The target is a DUF3368 domain-containing protein from Methanomicrobiales.

Target sequence: MQIVDLEPGQVSEIYKLHREHRGLSYRDLSAFVLARDTQAVLVTGDGHLRMMAGKNGVTCHGTLWVLDALVDAGILTGPHAADALRTMQANNRWLPKTECEARIRTWKP

Starting nanobody, numbered sequentially along the chain: DVQLVESGGGLVQPGGSLRLSCAASESISEYYVMAWYRQGPGEQRELVAVIMGDGTAFYADSVKGRFTISRDNAKNMVYLLMSNLRPEDTAVYYCNRLKGEPWGQGTQVTVSS

The predicted pose of the binder on its target:
């Protein structure tokens, strides 16, 4: 689906970027290019994508940022956020273990 | 420039149900967290429900168990199924990316006997 909403120049750029960033999928690169051109915020757990986005001025956050925002907005309590994070860890091995454990200690002392 | 069009609001009796729809003008992919907000009379806009790209959802305590957020990325749609509605749910409902701009016109939900 990533090709449907892209301009020809964006598609050409994605192929060029893929040659330079073989660790990122065409889907990752499509999301990056679209976010850059629309000034959108990306949410991903992929450290490579986050680093590339940051170097190019695209705001990119991981799952922890989402949970932090929900706690700050009062949508989740600390303990509920900790429980949610544990469930996500069980389903997503890409989450940064050290940062996750630090959050859990803060949220569920 | 993502345009978001909310629809499905209306006048409903307490205990009733509504399904709100949000149509996006551009692709919403798993890299975007989508949300529903609401603004009641004289109130600040508040976050009501959030859905992550993988379908994981979170809800404000005031609506938990009564509202269900969902998304269809292929159709660029986000939905809010509201059940067991109460008068305090009366508000204009808005859809957006989490912390996103701009805002659409919203869709009015009025719960009154």
């Amino acid at each position: 689906m990533q090709i449907v909403d892209l301009e020809p120049g964006q598609v050409s750029e994605i192929y060029k970027l893929h040659r330079e960033h073989r660790g990122l999928s065409y889907r990752d690169l499509s999301a990056f290019v679209l976010a850059r051109d629309t000034q959108a915020v990306l949410v991903t757990g992929d450290g490579h994508l986050r680093m590339m986005a940051g170097k190019n001025g695209v705001t990119c956050h991981g799952t922890l940022w989402v949970l932090d925002a929900l706690v700050d907005a009062g949508i989740l309590t600390g303990p509920h956020a900790a429980d949610a994070l544990r469930t996500m860890q069980a389903n997503n091995r890409w989450l940064p273990k050290t940062e996750c454990e630090a959050r859990i200690r803060t949220w569920k002392p | 420039d993502v345009q978001l069009v909310e629809s499905g609001g209306g006048l409903v009796q307490p205990g009733g149900s509504l399904r709100l729809s949000c149509a996006a003008s551009e692709s919403i992919s798993e890299y975007y967290v989508m949300a529903w907000y609401r603004q009641g009379p004289g109130e600040q806009r508040e976050l009501v429900a959030v859905i992550m790209g993988d379908g994981t959802a979170f809800y404000a305590d005031s609506v938990k168990g009564r509202f269900t957020i969902s998304r269809d990325n292929a159709k660029n749609m986000v939905y809010l199924l509201m059940s067991n509605l109460r008068p305090e749910d009366t508000a204009v409902y808005y859809c957006n990316r989490l912390k996103g701009e701009p805002w659409g016109q919203g869709t009015q939900v009025t719960v009154s006997s």

All structures and binding outcomes here are computed, and none has been tested experimentally.

The first mutant combines S27K, F58L and L98Y. Binder Ser27 grazes target Asp5, Phe58 rests on target Leu67, Leu70, Leu76, Ala84 and Met88, and Leu98 meets target Trp65. Given these edits, the binder is expected to bind about as before, so the start remains the working design. Leu58 keeps only target Leu67 and Leu70, while Tyr98 adds target Leu70 and binder Asp61 gains hydrogen bonds. Gains and losses may cancel.

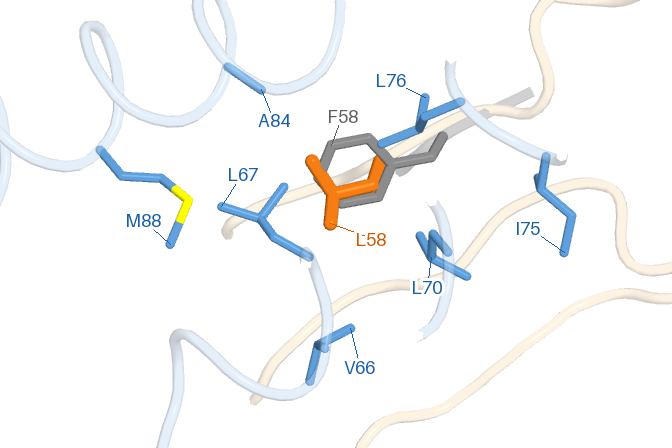
F58L is shown near target Leu67, Leu70 and Met88, with the old side chain gray, the new one orange and target residues blue. These views use one predicted model apiece and draw its polar contacts as dashes; a bond that most other predictions lack is treated as absent in the text.

F58V alone changes the ring on that hydrophobic patch. The mutant is predicted to lower affinity. Valine reaches only target Leu70 and Leu76, and is probably too short to cover the surface.

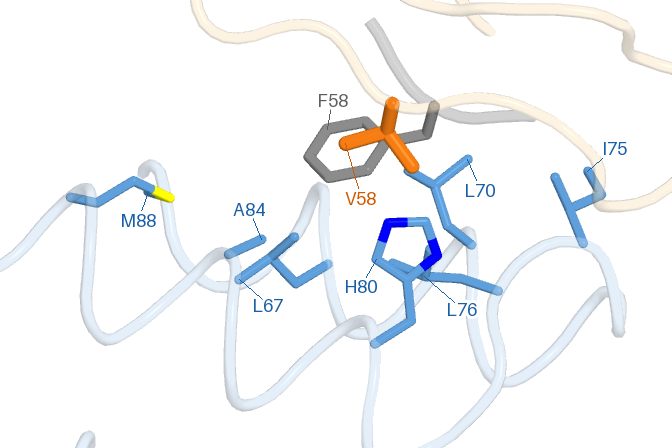
F58V is shown with target Leu67, Leu70, Leu76 and Met88.

S29I replaces a binder serine with no lasting target contact. Modeled binding is about as strong as the working design's. Isoleucine also finds no steady partner, which may explain the tolerance, although contacts change elsewhere.

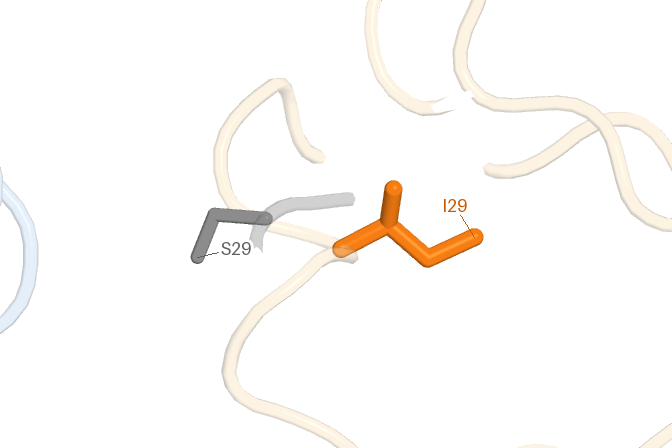
S29I is shown with no target residue near enough to draw.

E26N, V33Y and Y59S come together. Binder Val33 lies against target Val43, while Glu26 skims target Asp5, Leu34 and Thr38, and Tyr59 skims target Ile75. With these edits, much worse binding is expected. No reliable bound arrangement emerges. Tyrosine may crowd the valine's site, but its effect cannot be separated from the others.

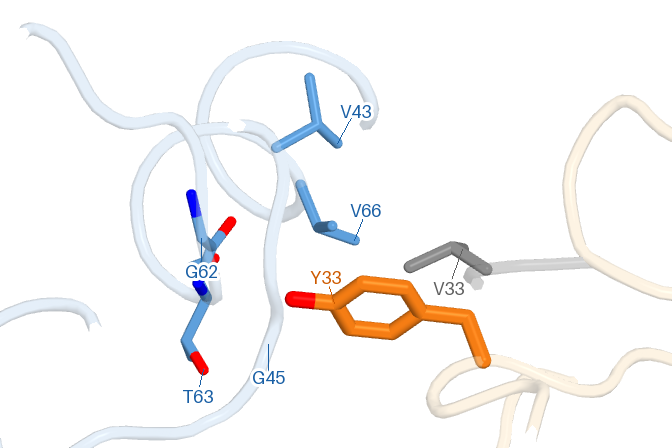
V33Y is shown with target Val43, Thr63 and Val66.

Y31Q replaces a binder tyrosine that touches target Arg27, Asp28, Ala31, Thr44 and Leu49, hydrogen-bonds to Asp28 and pairs backbones with Val43. The edit is computed to lower affinity. Glutamine keeps both hydrogen bonds but no longer lies against target Arg27 or Thr44, suggesting that a flexible amide fills this site less well than a ring.

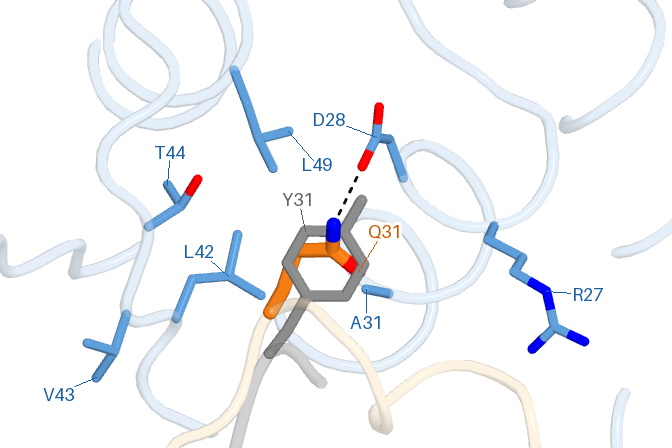
Y31Q is shown with target Asp28, Thr44 and Leu49.

E26H, S27Y and T56A alter glancing contacts, including those of binder Glu26 and Ser27 with target Asp5, and Thr56 with target Met88. Predicted binding roughly matches the working design's. His26 settles against target Asp5, Tyr27 brushes target Arg27, and Ala56 has no steady partner. These light contacts seem to count for little together.

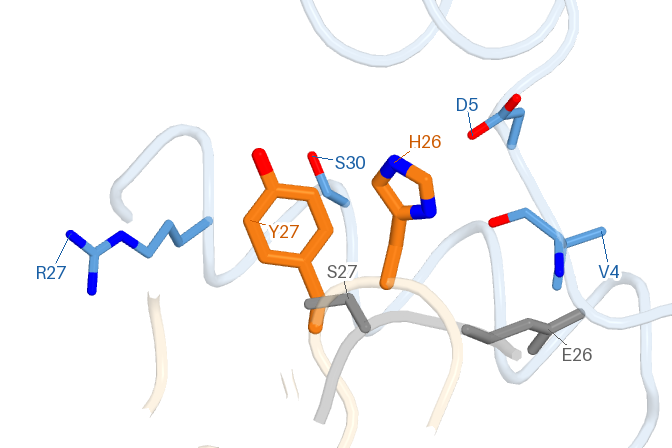
E26H and S27Y are shown near target Asp5 and Arg27, with the old binder laid onto the new pose.

L98E changes the binder leucine beside target Trp65. Given glutamate here, the binder is expected to bind far worse. Modeling yields no dependable placement, plausibly because burying a carboxylate against tryptophan strips away its water without supplying a countercharge.

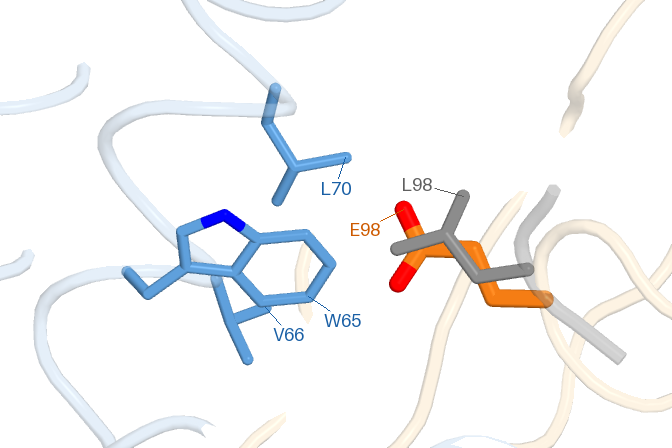
L98E is shown with target Trp65, Val66 and Leu70.

The next mutant carries D54E, T56N and L98F. Binder Asp54 has no steady partner, Thr56 grazes target Met88, and Leu98 touches target Trp65. The combination is predicted to enhance affinity and becomes the working design. Phe98 spans target Trp65, Ala69 and Leu70, Asn56 rests on target Met88, and Glu54 stays free. The binder also shifts, bringing its framework against target Ile3. Broader hydrophobic coverage by the ring is a plausible contribution, but no edit is tested alone.

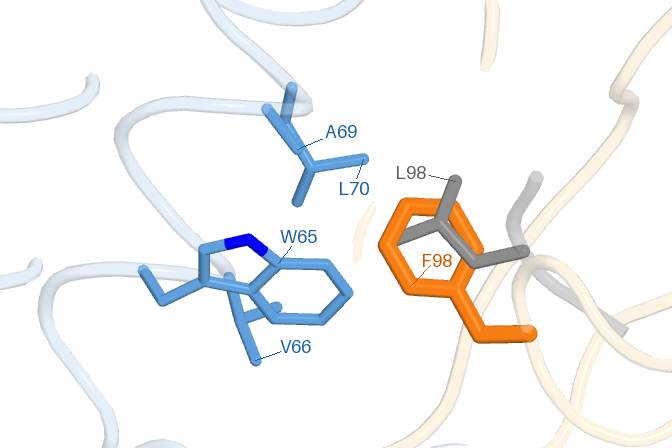
L98F is shown with target Trp65, Ala69 and Leu70.

Y31H exchanges the binder tyrosine that now hydrogen-bonds to target Asp28 and touches target Ala31, Thr44 and Leu49. This mutant is modeled to bind more strongly than the working design, and His31 is carried forward. It hydrogen-bonds to both target Asp28 and Thr44, keeping the backbone pairing with Val43. The smaller ring, with its two nitrogens, probably suits this partly polar site by combining packing with hydrogen bonding.

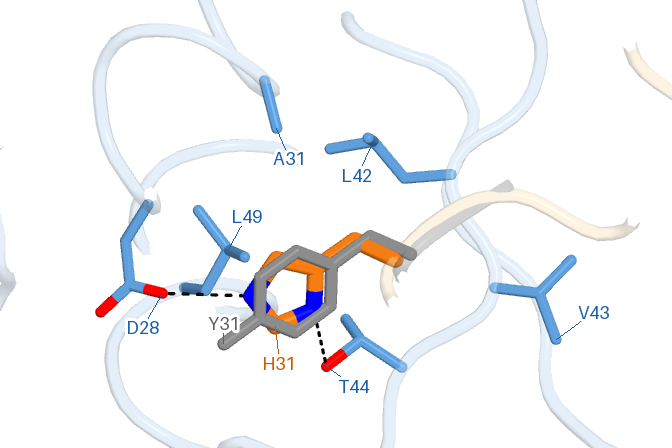
Y31H is shown with target Asp28, Val43 and Thr44.

Y32I, V33L and M52G are made together. Binder Tyr32 lies among target Ala31, Ala35, Val41 and Leu42, hydrogen-bonding to both alanines' backbones. Val33 meets target Val43, and Met52 meets target Thr63 and Val66. So edited, the binder is expected to bind far worse. It has no reliable modeled position. Lost hydrogen bonds, altered shape and a gap left by glycine could each contribute.

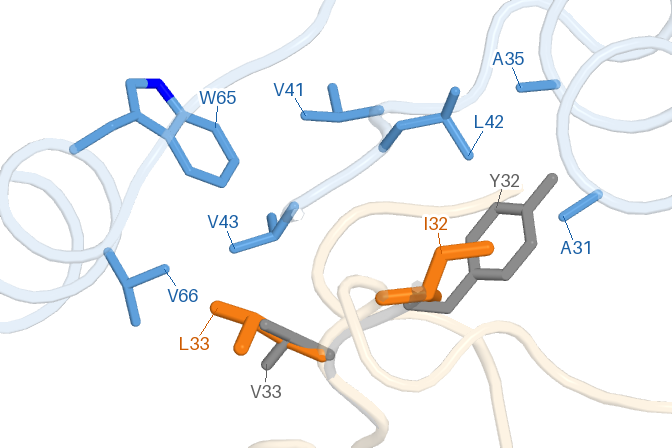
Y32I and V33L are shown near target Ala35, Leu42 and Val43, with the mutant laid onto the earlier design's pose.

H31L replaces the binder histidine bonded to target Asp28 and Thr44. The edit is predicted to lower affinity. Leucine still touches both and keeps the backbone pairing, but its side chain cannot hydrogen-bond, which likely leaves these polar partners less satisfied.

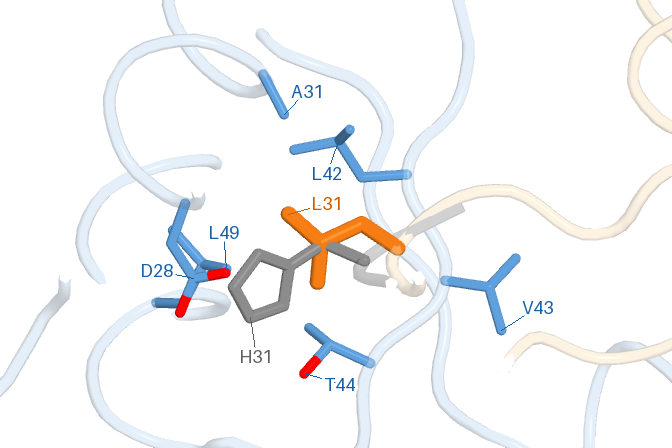
H31L is shown with target Asp28, Thr44 and Leu49.

R97A shortens a binder arginine that hydrogen-bonds to target Thr38 and leans on target Ala40. Computed binding is about as strong as that of the working design, which keeps Arg97. Alanine loses both contacts, so they appear dispensable, perhaps because water can replace the hydrogen bond.

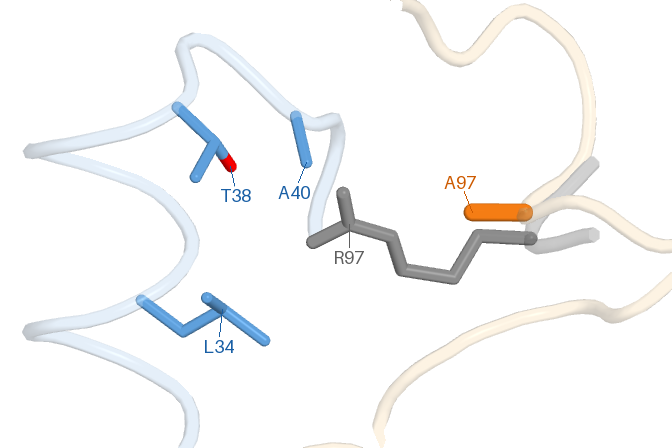
R97A is shown with target Leu34, Thr38 and Ala40.

H31Y, M52I and K99E change the binder's partners for target Asp28 and Thr44, Thr63 and Val66, and Trp65, respectively. With all three, far worse binding is expected. The binder shifts and its Tyr31 loses steady contact, while Ile52 meets target Val66 and Met88 and Glu99 stays on target Trp65. Tyrosine engaged this site in earlier designs, so its return alone probably does not explain the disruption.

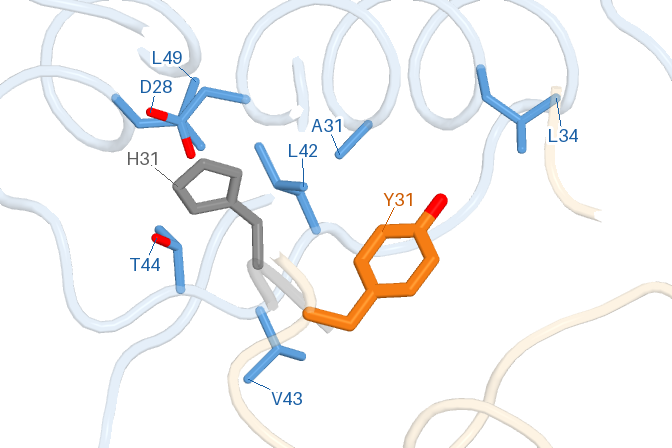
H31Y is shown with target Asp28, Leu34 and Thr44.

N56S trims the binder asparagine resting on target Met88. The mutant is predicted to roughly preserve affinity, and Asn56 stays. Serine only brushes the methionine, suggesting that close contact here matters little.

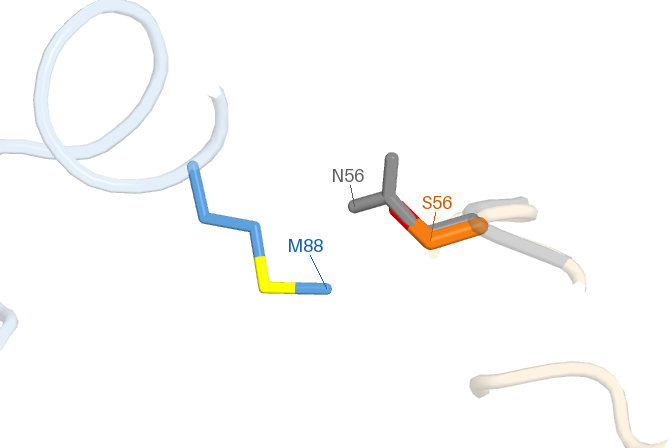
N56S is shown with target Met88.

H31Y next accompanies M34N and F58M. Binder His31 bonds to target Asp28 and Thr44, Phe58 covers the patch around target Leu70, and binder Met34 has no steady target contact. Modeled binding is far weaker than the working design's. Tyr31 keeps target Asp28 but loses Thr44, Met58 reaches the same residues as phenylalanine, Asn34 remains out of contact, and the binder's N-terminus loses contacts. These changes do not clearly explain so large a drop. Position 34 usually faces a nanobody's core, so asparagine might unsettle the loop.

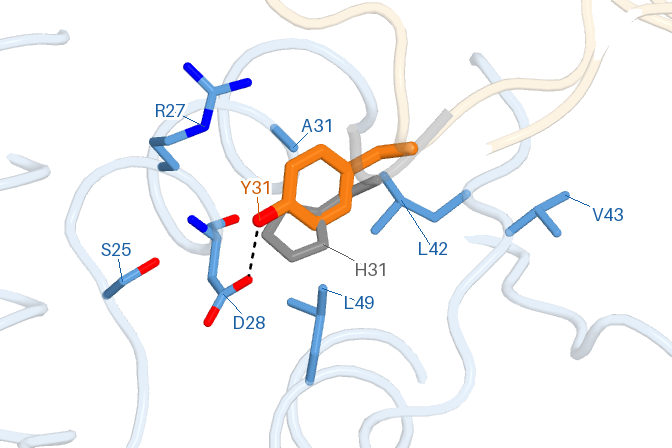
H31Y is shown with target Arg27, Asp28 and Leu49.

Y32L replaces the binder tyrosine that bonds to the backbones of target Ala31 and Ala35 and lies against target Val41 and Leu42. Given this edit, the binder is expected to bind far worse. It shifts, and Leu32 touches only target Leu34. Leucine has neither tyrosine's reach nor its hydroxyl, which together probably anchor the loop.

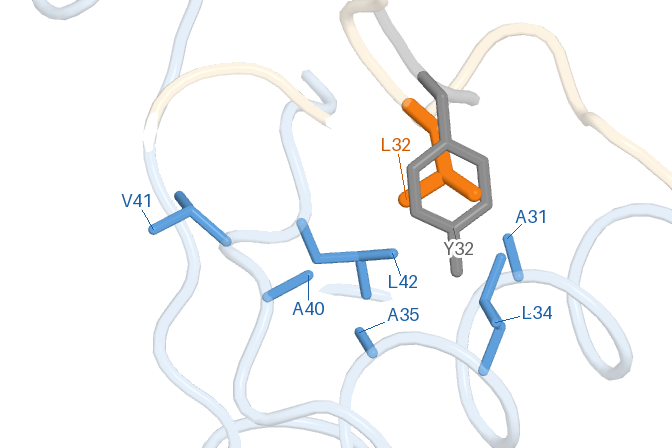
Y32L is shown with target Ala31, Leu34, Ala35 and Leu42.

The best design overall carries Y31H, D54E, T56N and L98F, and is predicted to bind far better than the start.

Final sequence: DVQLVESGGGLVQPGGSLRLSCAASESISEHYVMAWYRQGPGEQRELVAVIMGEGNAFYADSVKGRFTISRDNAKNMVYLLMSNLRPEDTAVYYCNRFKGEPWGQGTQVTVSS

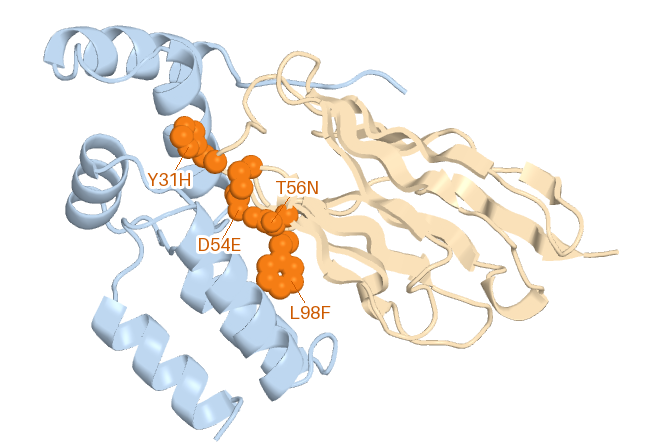
The final complex is shown with the target pale blue, the binder pale orange and side chains that differ from the start as orange spheres.

The predictions favor a binder that pairs hydrogen-bonding rings in CDR1 with broad hydrophobic contacts from CDR2 and CDR3. At binder position 31, histidine reaches target Asp28 and Thr44 and is preferred to tyrosine, glutamine or leucine. At 32, tyrosine supplies packing and bonds to the target backbone. Phenylalanine at 58 covers the target's leucine-rich patch, and phenylalanine at 98 fits beside target Trp65, although its benefit is seen only alongside other edits. Binder positions 29, 56 and 97 tolerate the replacements tried.

The models argue against valine at 58, glutamate at 98 and leucine at 32. Edits at binder positions 33, 34, 52, 59 and 99 appear only in combinations that fare badly, so they warrant caution without being individually to blame.